Changing a Minibinder Against a Knr4/Smi1-like Domain

The target is a Knr4/Smi1-like domain-containing protein from Rhizobium; the sequence may be one domain of it.

Target sequence: MARRARTPRSFPIYREPASLEQITQAEREIGVQFHPDLYALLSFTNVATSRSPSIAGAFGLMTLDEMVSTYKFLLEEFPGGKSVENPNHAPIDAGAGVRPVWWWPKWIPFMENGGGDYLCVDMDPTSSGNLGQIVIYYHDETFRRKDAQGIGEMFARIADGLETGTYTFNLDQGMIAKR

Starting binder, 94 residues: MPFPYSDLSEEEREKAFEVLIYYVIIALYKELPDPELAQKVVKFMSDYYEKEPSLDDEEEFLKAFKKFAEEELPPEDAEIVIEIMERFLKRFLQ

Backbone model:
């Protein structure tokens, strides 16, 4: 019996999901309690060692280390909402339920686009918002909008968009995007 | 882009399969947010791709996937997971 062994390809994404211990370590380092839906999402993925592809437009899941380091950077850079470029006069254009600040210590970044923008789980919305709502942090825009009521609604929208053709997979860019 | 991916480079096939795995995760999060079930499904898909890098035959993949789901998952869950995979293969890569 003769066998030709092919060099197995590395399949980088889903060898091991993040363990509860890895997730709780990131939560401790950030110092803000994670929403249960964020815990559940992170346990589905291998974000301990791999960043996901862009699955929400240009945004993909960050690794746990990236979440921690990004959070610490934002906390140090923007205590009370100033941008790195220091845009002096533009008032924050916040949507309903979103705190009218440039950045907030209770926003937990968990997805990124590689350009300095983040999707965040909001652990301290205003009274008209939802705990765990998704807020988009833009590094160069003053508007702060609720993107979804939570992780579940955001992912349902993406799945429904793929099934209806509103979203499609762009192979050249390796992302799920609107048509 | 249909499944199987005969016209794609090896790198393109890996990327497309990676997105297929994420779509399954997204759909499972929506319908059956059970991490152990998701891990079994993703492990099967990863193992299948690693052993059968030519994913040219969608019918062969679906047959293997259905067998896995029926053998390894509770019947109610298997039904949902199979339906998710069928929907994806018809629509995602067009």
């Amino acid at each position: 019996m003769a066998r030709r062994a092919r060099t197995p390809r590395s399949f980088p994404i889903y060898r091991e999901p993040a363990s509860l211990e890895q997730i709780t370590q990131a939560e401790r380092e950030i110092g803000v309690q994670f929403h249960p839906d964020l815990y559940a999402l992170l346990s589905f993925t291998n974000v301990a060692t791999s960043r996901s592809p862009s699955i929400a437009g240009a945004f993909g899941l960050m690794t746990l280390d990236e979440m921690v380091s990004t959070y610490k950077f934002l906390l140090e850079e923007f205590p009370g909402g100033k941008s790195v470029e220091n845009p002096n006069h533009a008032p924050i254009d916040a949507g309903a339920g979103v705190r009218p600040v440039w950045w907030w210590p209770k926003w937990i970044p968990f997805m990124e686009n590689g350009g300095g923008d983040y999707l965040c789980v909001d652990m301290d919305p205003t009274s008209s918002g939802n705990l765990g709502q998704i807020v988009i942090y833009y590094h160069d825009e003053t508007f702060r909008r609720k993107d979804a009521q939570g992780i579940g609604e955001m992912f349902a929208r993406i799945a429904d968009g793929l099934e209806t053709g509103t979203y499609t997979f762009n192979l050249d860019q390796g992302m799920i995007a609107k048509r | 882009m249909p499944f199987p991916y005969s016209d794609l480079s090896e790198e393109e096939r890996e990327k497309a399969f990676e997105v297929l795995i994420y779509y399954v995760i997204i759909a499972l999060y929506k319908e059956l947010p059970d991490p152990e079930l998701a891990q079994k499904v993703v492990k099967f898909m990863s193992d299948y791709y690693e052993k059968e890098p030519s994913l040219d035959d969608e019918e062969e993949f679906l047959k293997a996937f259905k067998k896995f789901a029926e053998e390894e998952l509770p019947p109610e869950d298997a039904e949902i997971v199979i339906e998710i995979m069928e929907r994806f293969l018809k629509r995602f890569l067009q």

Every structure and every verdict below comes from computation; none of it has been measured.

Take the starting design and make two mutations: I26F in helix 1, which swaps a branched aliphatic side chain for an aromatic one, and R91N in helix 4, which removes a positive charge. What happens to the modelled interface?

Result: With I26F and R91N the modelled interface improves, and this design becomes the running best. Binder Phe26 still packs on the target's Ile55 and Phe155, though it gives up Ala159. Asn91 keeps the side-chain H-bond to the backbone of target Glu163 but no longer packs on that residue. Nearby, binder Lys15 gains packing on Pro53 and Leu171 and an H-bond to Leu171's backbone. An aromatic ring probably suits the nonpolar surface under position 26, but the two mutations are not separated.

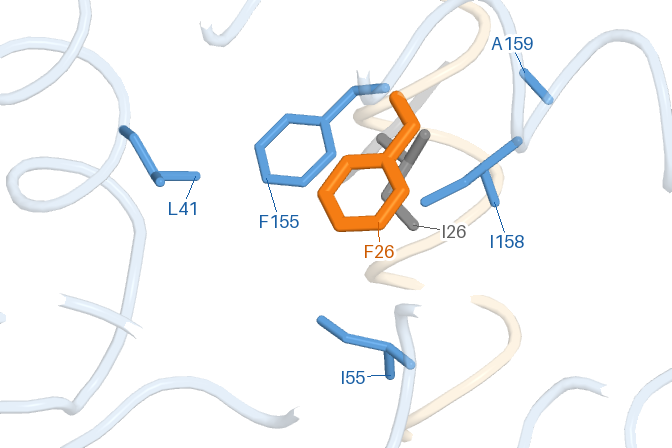
Close-up of I26F, with the old side chain gray, the new one orange and target residues including Ile55, Phe155 and Ala159 blue. Throughout, dashed lines are the polar contacts of just the one model drawn; only those that persist from model to model count as bonds in the text.

Next, three mutations go into the running best: F17M and A27D in helix 1, and R87H in helix 4. Does the design gain or lose?

Result: F17M, A27D and R87H together are predicted to diminish binding severely, so the running best stays. Met17 still packs on target Phe11, as Phe17 did. Ala27 had only light contact with the target's Ala159 and Glu163, and Asp27 has no lasting contact. Arg87 formed a salt bridge with Glu163, which His87 does not replace. The binder also settles in a shifted position. Losing that charge pair is a likely contributor, though the blame cannot be divided among the three.

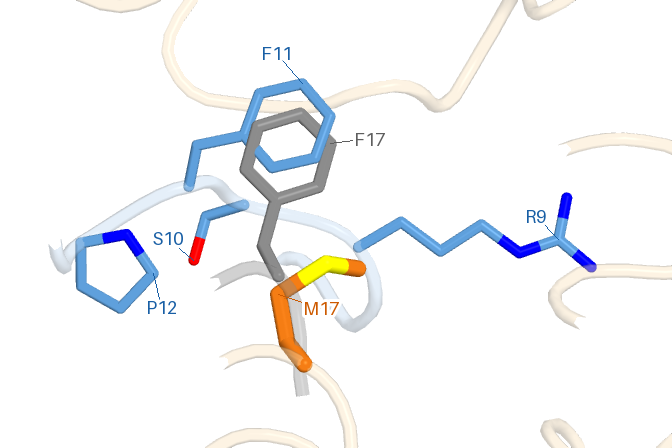
Close-up of F17M, with the old binder laid onto the new pose and target residues Arg9, Ser10, Phe11 and Pro12 drawn.

Two neighbors in helix 1 now change in the running best: I21H and Y22R. How does the target-facing side of the helix cope?

Result: I21H and Y22R make the modelled interface deteriorate drastically, and the design is dropped. In the running best, Ile21 packs on the target's Phe11 and Ile13. Tyr22 packs on Ile13, Thr45, Ser52, Pro53, Ile55 and Leu61, and H-bonds to Asn46. The new design yields no reliable placement, so contacts for His21 and Arg22 cannot be read. A plausible reason is that polar or charged groups are a poor exchange for nonpolar and aromatic packing here.

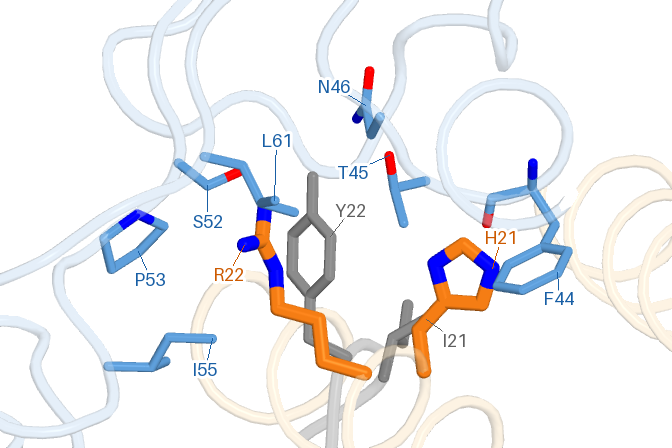
Close-up of Y22R and I21H, with target residues including Asn46, Pro53, Ile55 and Leu61 drawn.

Consider K15M in helix 1 together with E50K in helix 2, one mutation removing a positive charge and the other reversing a negative one. What is the verdict against the running best?

Result: With K15M and E50K the modelled interaction gets weaker, and the running best is kept. Lys15 packed on target Pro53 and Leu171 and H-bonded to Leu171's backbone; Met15 packs on Phe169 and Gly174 instead. Glu50 made slight contact with Pro8 and Phe11, while Lys50 has no steady partner. The pose moves as well, and binder Tyr23 exchanges its contacts with Ile55 for ones with Glu163. Met cannot replace the H-bond from Lys15, which may be part of the cost.

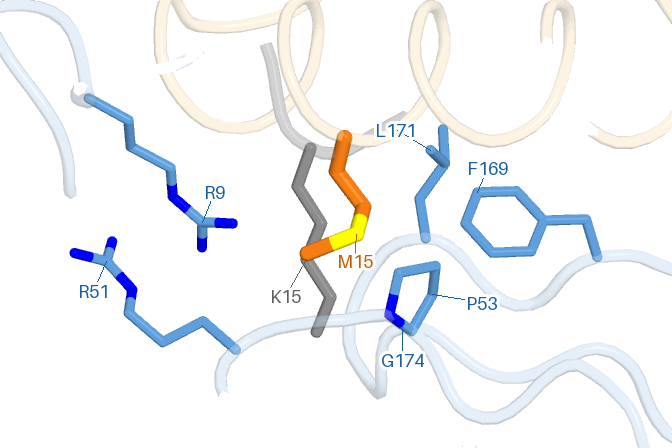
Close-up of K15M, with target residues including Pro53, Phe169, Leu171 and Gly174 drawn.

Now asparagine enters the running best twice: A27N in helix 1 and K43N in helix 2. Is this pair tolerated?

Result: A27N and K43N are predicted to diminish binding, and neither is carried forward. Ala27's light contact with target Ala159 and Glu163 disappears. Lys43 packed on Tyr14, whereas the shorter Asn43 only grazes it. The pose shifts, and binder Lys15 loses its packing on Pro53 and Leu171, making its H-bond to the backbone of Gly174 rather than Leu171. The reduced reach at position 43 may matter, but the wider shift makes the cause uncertain.

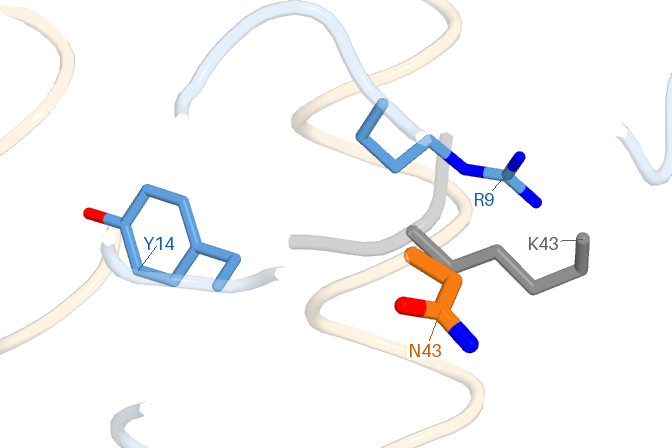
Close-up of K43N, with target residues Arg9 and Tyr14 drawn.

The following design combines E18A in helix 1 with Q39K in helix 2. The first removes a negative charge and the second adds a positive one. Does the interface benefit?

Result: E18A and Q39K leave the modelled interface worse off, so the running best remains. Glu18 packed on the target's Ile13 and Pro53; the smaller Ala18 keeps only Ile13. Gln39 H-bonded to the backbone of Ser43 and packed on Phe44, while Lys39 merely skims Ser43. Binder Lys15 also stops packing on Leu171. The lost contacts at both mutated positions fit the outcome, without showing which matters more.

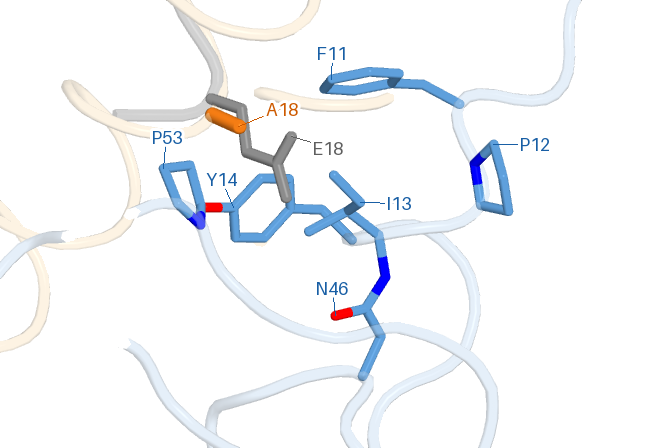
Close-up of E18A, with target residues including Ile13, Tyr14 and Pro53 drawn.

What if E18A is instead joined by F26W, also in helix 1, and L93Y in helix 4?

Result: E18A, F26W and L93Y together weaken the modelled interaction, and the running best is unchanged. Ala18 here packs on target Phe11, Ile13 and Pro53. Trp26 keeps Phe155 and adds Phe44, Ile151 and Gly152, but loses Ile55. Leu93's light contact with Thr168 and Phe169 is gone in Tyr93. Lys15 loses its contacts with Pro53 and Leu171. The larger Trp may disturb a fit that suits Phe, although its partners could be responsible.

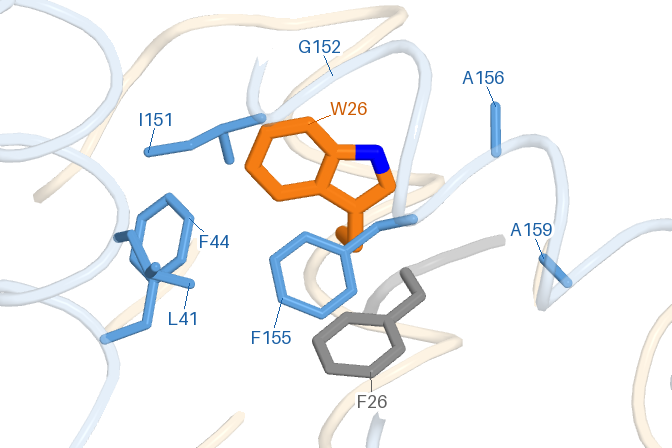
Close-up of F26W, with target residues including Phe44, Ile55, Gly152 and Phe155 drawn.

Two polar residues of the running best become aliphatic: S46V in helix 2 and N91L in helix 4. What do the predictions say?

Result: S46V and N91L are predicted to boost binding, and the design becomes the running best. Ser46 packed on target Phe11 and Tyr14; Val46 packs on Ile13. Leu91 gives up Asn91's H-bond to the backbone of Glu163 but packs on that residue. Elsewhere, binder Phe3 gains packing on Phe169 and Leu171, and Phe26 gains Ile158. A nonpolar side chain at position 46 plausibly suits its nonpolar surroundings, though the gain belongs to the pair.

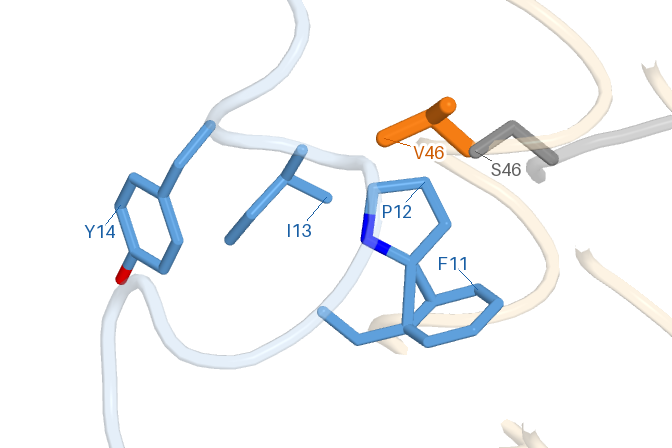
Close-up of S46V, with target residues Phe11, Pro12, Ile13 and Tyr14 drawn.

In this running best, P35A alters helix 2 and F92M alters helix 4. How much does the interface depend on these two side chains?

Result: P35A and F92M leave the modelled interface essentially level, and the running best is retained. Ala35 packs on target Ala40 just as Pro35 did. Phe92 had only a passing contact with Leu162, and Met92 has none that lasts. With so little contact altered, a near-neutral outcome makes sense.

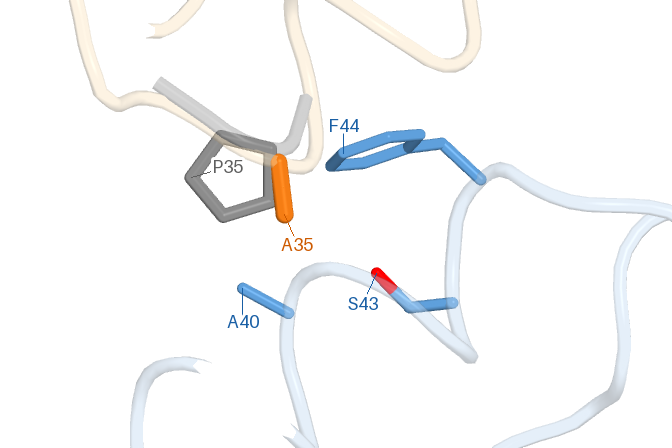
Close-up of P35A, with target residues Ala40, Ser43 and Phe44 drawn.

Now K30F replaces a charged residue of helix 1 with an aromatic one, while E50R reverses a charge in helix 2. Which way does the prediction go?

Result: K30F and E50R make the modelled interaction much weaker, so the running best stands. Lys30 packed on the target's Ala156 and formed a salt bridge with Asp160. Phe30 keeps Ala156 and adds Gly152, but cannot form the salt bridge. Arg50, where Glu50 had no steady contact, comes only lightly against Arg9 and Tyr14. The missing charge pair at position 30 is a reasonable suspect, but E50R is not cleared.

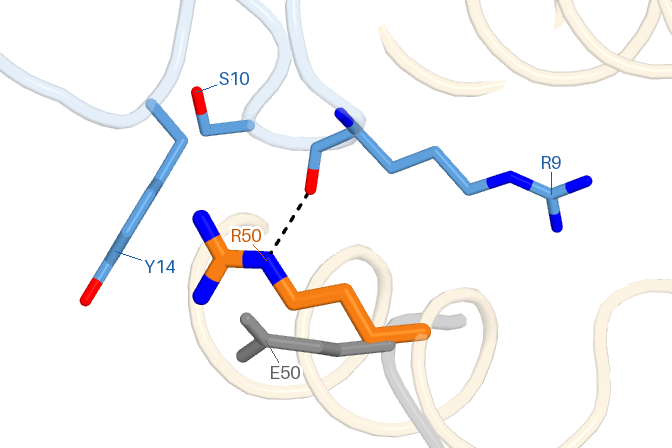
Close-up of E50R, with the old binder laid onto the new pose and target residues Arg9, Ser10 and Tyr14 drawn.

The next design places E50K at the end of helix 2 and E52G in the loop beyond it. Neither original glutamate has a steady contact with the target. What does the change bring?

Result: E50K and E52G improve the modelled interface, and the design becomes the running best. Lys50 forms a salt bridge with target Glu16, packs on Arg9 and Phe11, and shares a backbone-to-backbone H-bond with Arg9. Gly52 also H-bonds to Arg9 through its own backbone. Trading a negative charge for a positive one near Glu16 is a likely benefit. The earlier E50K design, paired with K15M, showed no such contacts, so the setting matters.

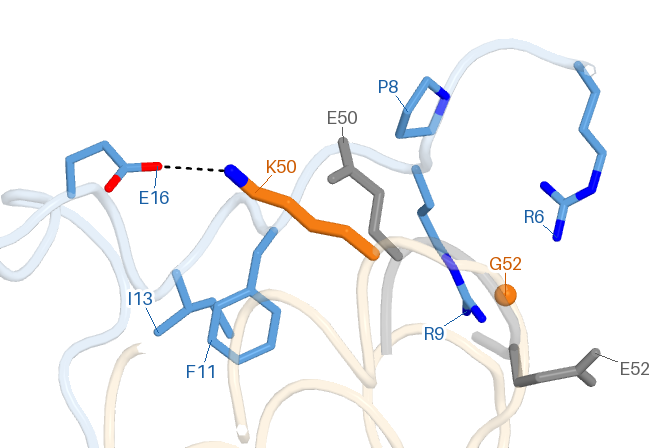
Close-up of E50K and E52G, with target residues including Arg9, Phe11 and Glu16 drawn.

Return to helix 1 with E18Q, which removes a charge at nearly constant size, and F26L, which removes an aromatic ring. Does the running best withstand them?

Result: E18Q and F26L are predicted to diminish binding by a wide margin, and both are set aside. Gln18 packs on target Ile13 and Pro53 exactly as Glu18 did. Leu26 keeps Phe155 but loses Ile55 and Ile158. The contacts therefore point toward position 26, where the smaller, nonaromatic side chain probably covers less of the nonpolar surface.

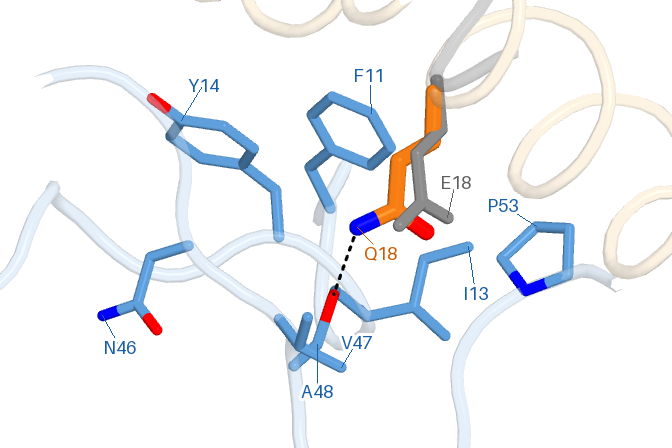
Close-up of E18Q, with target residues including Ile13, Tyr14 and Pro53 drawn.

Position 22 is changed again, this time by Y22K, alongside G52R in the loop after helix 2. What becomes of the design?

Result: Y22K and G52R cause a drastic deterioration of the modelled interface, leaving the running best in place. Tyr22 packed on the target's Tyr14, Thr45, Val47, Ile55 and Leu61, and Gly52 H-bonded to Arg9 through its backbone. The model does not place the new binder dependably, so no contacts can be assigned to Lys22 or Arg52. As with Y22R, a charge probably cannot stand in for the aromatic ring, but each design carried a second mutation.

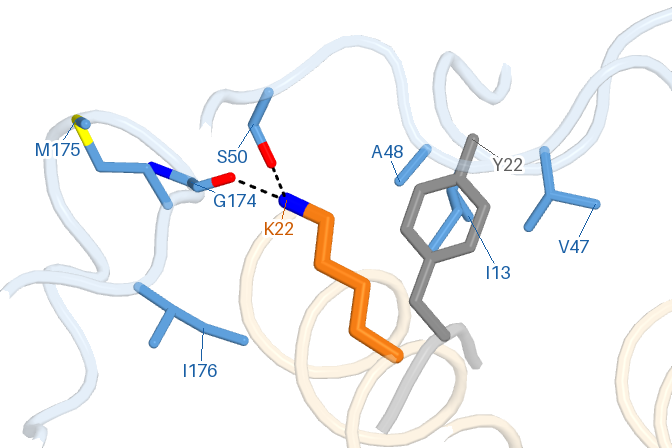
Close-up of Y22K, with target residues including Ile13, Val47 and Ile176 drawn.

Two side chains near target Leu171 are cut back: L8T in the first loop and K15A in helix 1. Can the running best spare them?

Result: L8T and K15A leave the modelled interaction far weaker, and neither is kept. Leu8 packed on Leu171; Thr8 has no steady contact. Lys15 packed on Pro53 and Leu171 and H-bonded to Leu171's backbone, while Ala15 just brushes Leu171. Ala is too short to replace those contacts and has no side-chain group for H-bonding, a probable part of the loss.

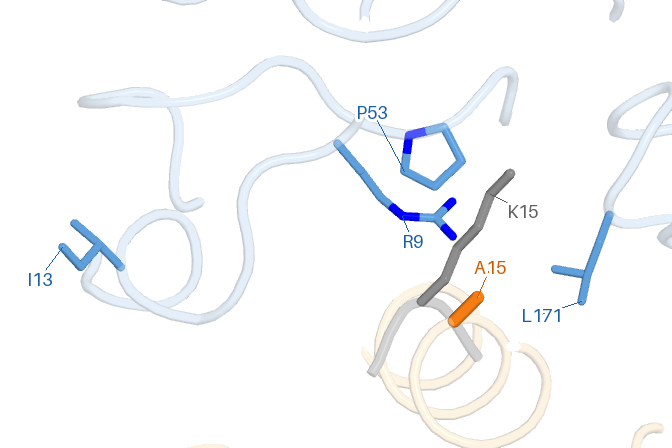
Close-up of K15A, with target residues Arg9, Ile13, Pro53 and Leu171 drawn.

E18A and Q39K are now tried in the current running best, with P53G added in the loop after helix 2. How does this triple change fare?

Result: E18A, Q39K and P53G are predicted to boost binding, and the design becomes the running best. Ala18 packs on target Phe11 rather than Ile13 and Pro53. Lys39 loses Gln39's H-bond to Ser43 but still packs on Ser43 and Phe44. Gly53 H-bonds to Arg9 through its backbone, where Pro53 had no steady contact. Elsewhere, binder Glu60 gains a salt bridge with Arg6. E18A and Q39K did worse together earlier, so P53G or the altered background may make the difference; the predictions do not say which.

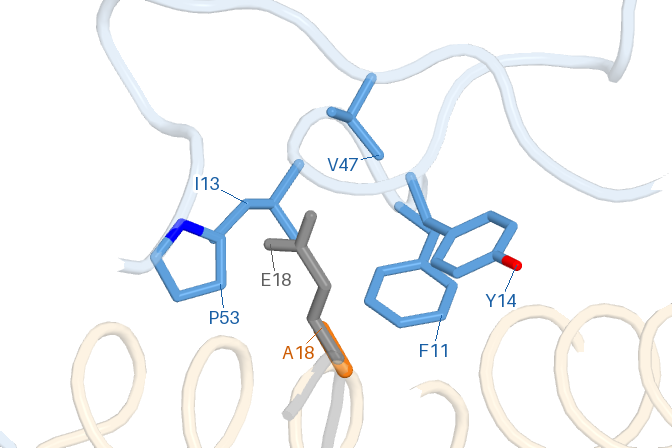
Close-up of E18A, with target residues including Phe11, Ile13 and Pro53 drawn.

Suppose helix 1 becomes more nonpolar through K15M and A16L, while K51E reverses a charge in helix 2. Does added packing pay?

Result: K15M, A16L and K51E make the modelled interface deteriorate badly, and the running best is kept. Met15 still packs on target Ile13, Pro53 and Leu171, and adds Phe169 and Gly174, but it loses Lys15's H-bond to Leu171's backbone. Leu16 gains packing on Phe169. Glu51 has the same light contacts with Arg6, Thr7 and Pro8 as Lys51. The lost H-bond may contribute, but the contacts do not account for so large a drop.

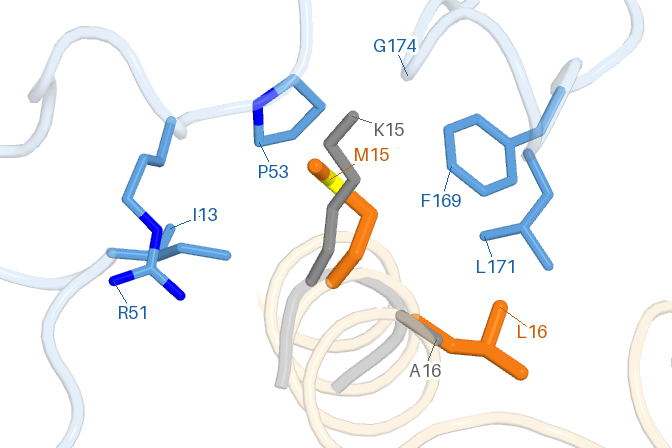
Close-up of K15M and A16L, with target residues including Pro53, Phe169, Leu171 and Gly174 drawn.

Finally for helix 1, V19F enlarges a side chain, accompanied once more by K51E. Does a bigger ring help here?

Result: V19F and K51E are predicted to diminish binding, and the running best does not change. Val19 packed on target Pro53 and Phe169; Phe19 keeps both and adds Ile55, Leu171 and Gly174. Glu51 again has the same slight contacts as Lys51, while Lys15 loses its packing on Pro53. The listed contacts offer no clear explanation, since the mutated position gains more than it loses.

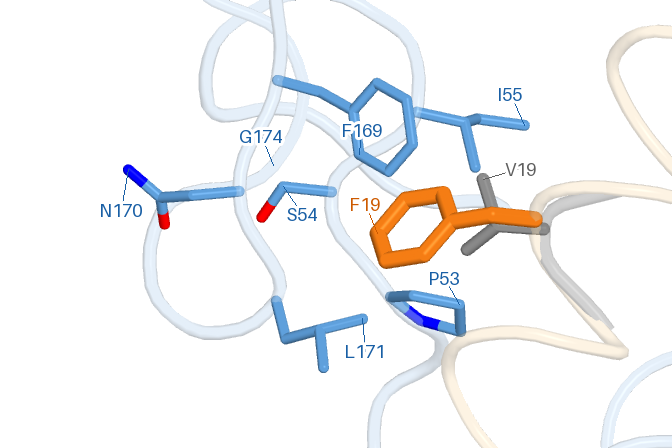
Close-up of V19F, with target residues including Pro53, Ile55, Phe169 and Leu171 drawn.

The overall best is the design that added E18A, Q39K and P53G. Relative to the start it carries E18A, I26F, Q39K, S46V, E50K, E52G, P53G and R91L, and its modelled interface is far better.

Final binder: MPFPYSDLSEEEREKAFAVLIYYVIFALYKELPDPELAKKVVKFMVDYYKKGGSLDDEEEFLKAFKKFAEEELPPEDAEIVIEIMERFLKLFLQ

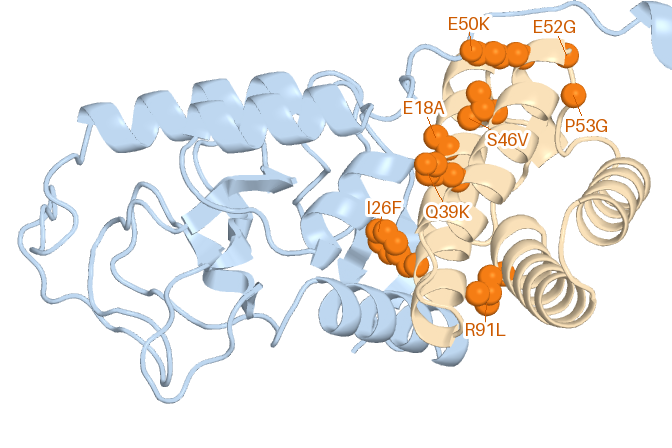
The whole final complex, with the target pale blue, the binder pale orange and the side chains that differ from the start shown as orange spheres.

What, then, does this target want from a binder? The predictions favor a helix 1 that presents nonpolar and aromatic side chains to the target, with charges at selected places. Tyr22 sits among Tyr14, Val47, Pro53, Ile55 and Leu61, and both designs that put a positive charge there fail badly. At position 26, Phe fits best among the variants tried: it packs on Ile55, Phe155 and Ile158, while the designs with Trp or Leu do worse. Lys15 combines packing with an H-bond to Leu171's backbone, and every design replacing it with Met or Ala loses ground.

Charge should match its surroundings. Lys30 pairs with Asp160, Arg87 with Glu163, and Lys50 with Glu16, so the predictions favor keeping these positive side chains. In helix 2 and the following loop, Val46 supplies nonpolar packing, while Gly52 and Gly53 appear in improved designs that gain backbone H-bonds to Arg9.

Some lessons stay open. Ala18 appears in both better and worse designs, and most mutations were tested in company, so their separate effects are unknown. The predictions also warn against equating more packing with a better interface: Leu16 and Phe19 both gain contacts in designs that do worse.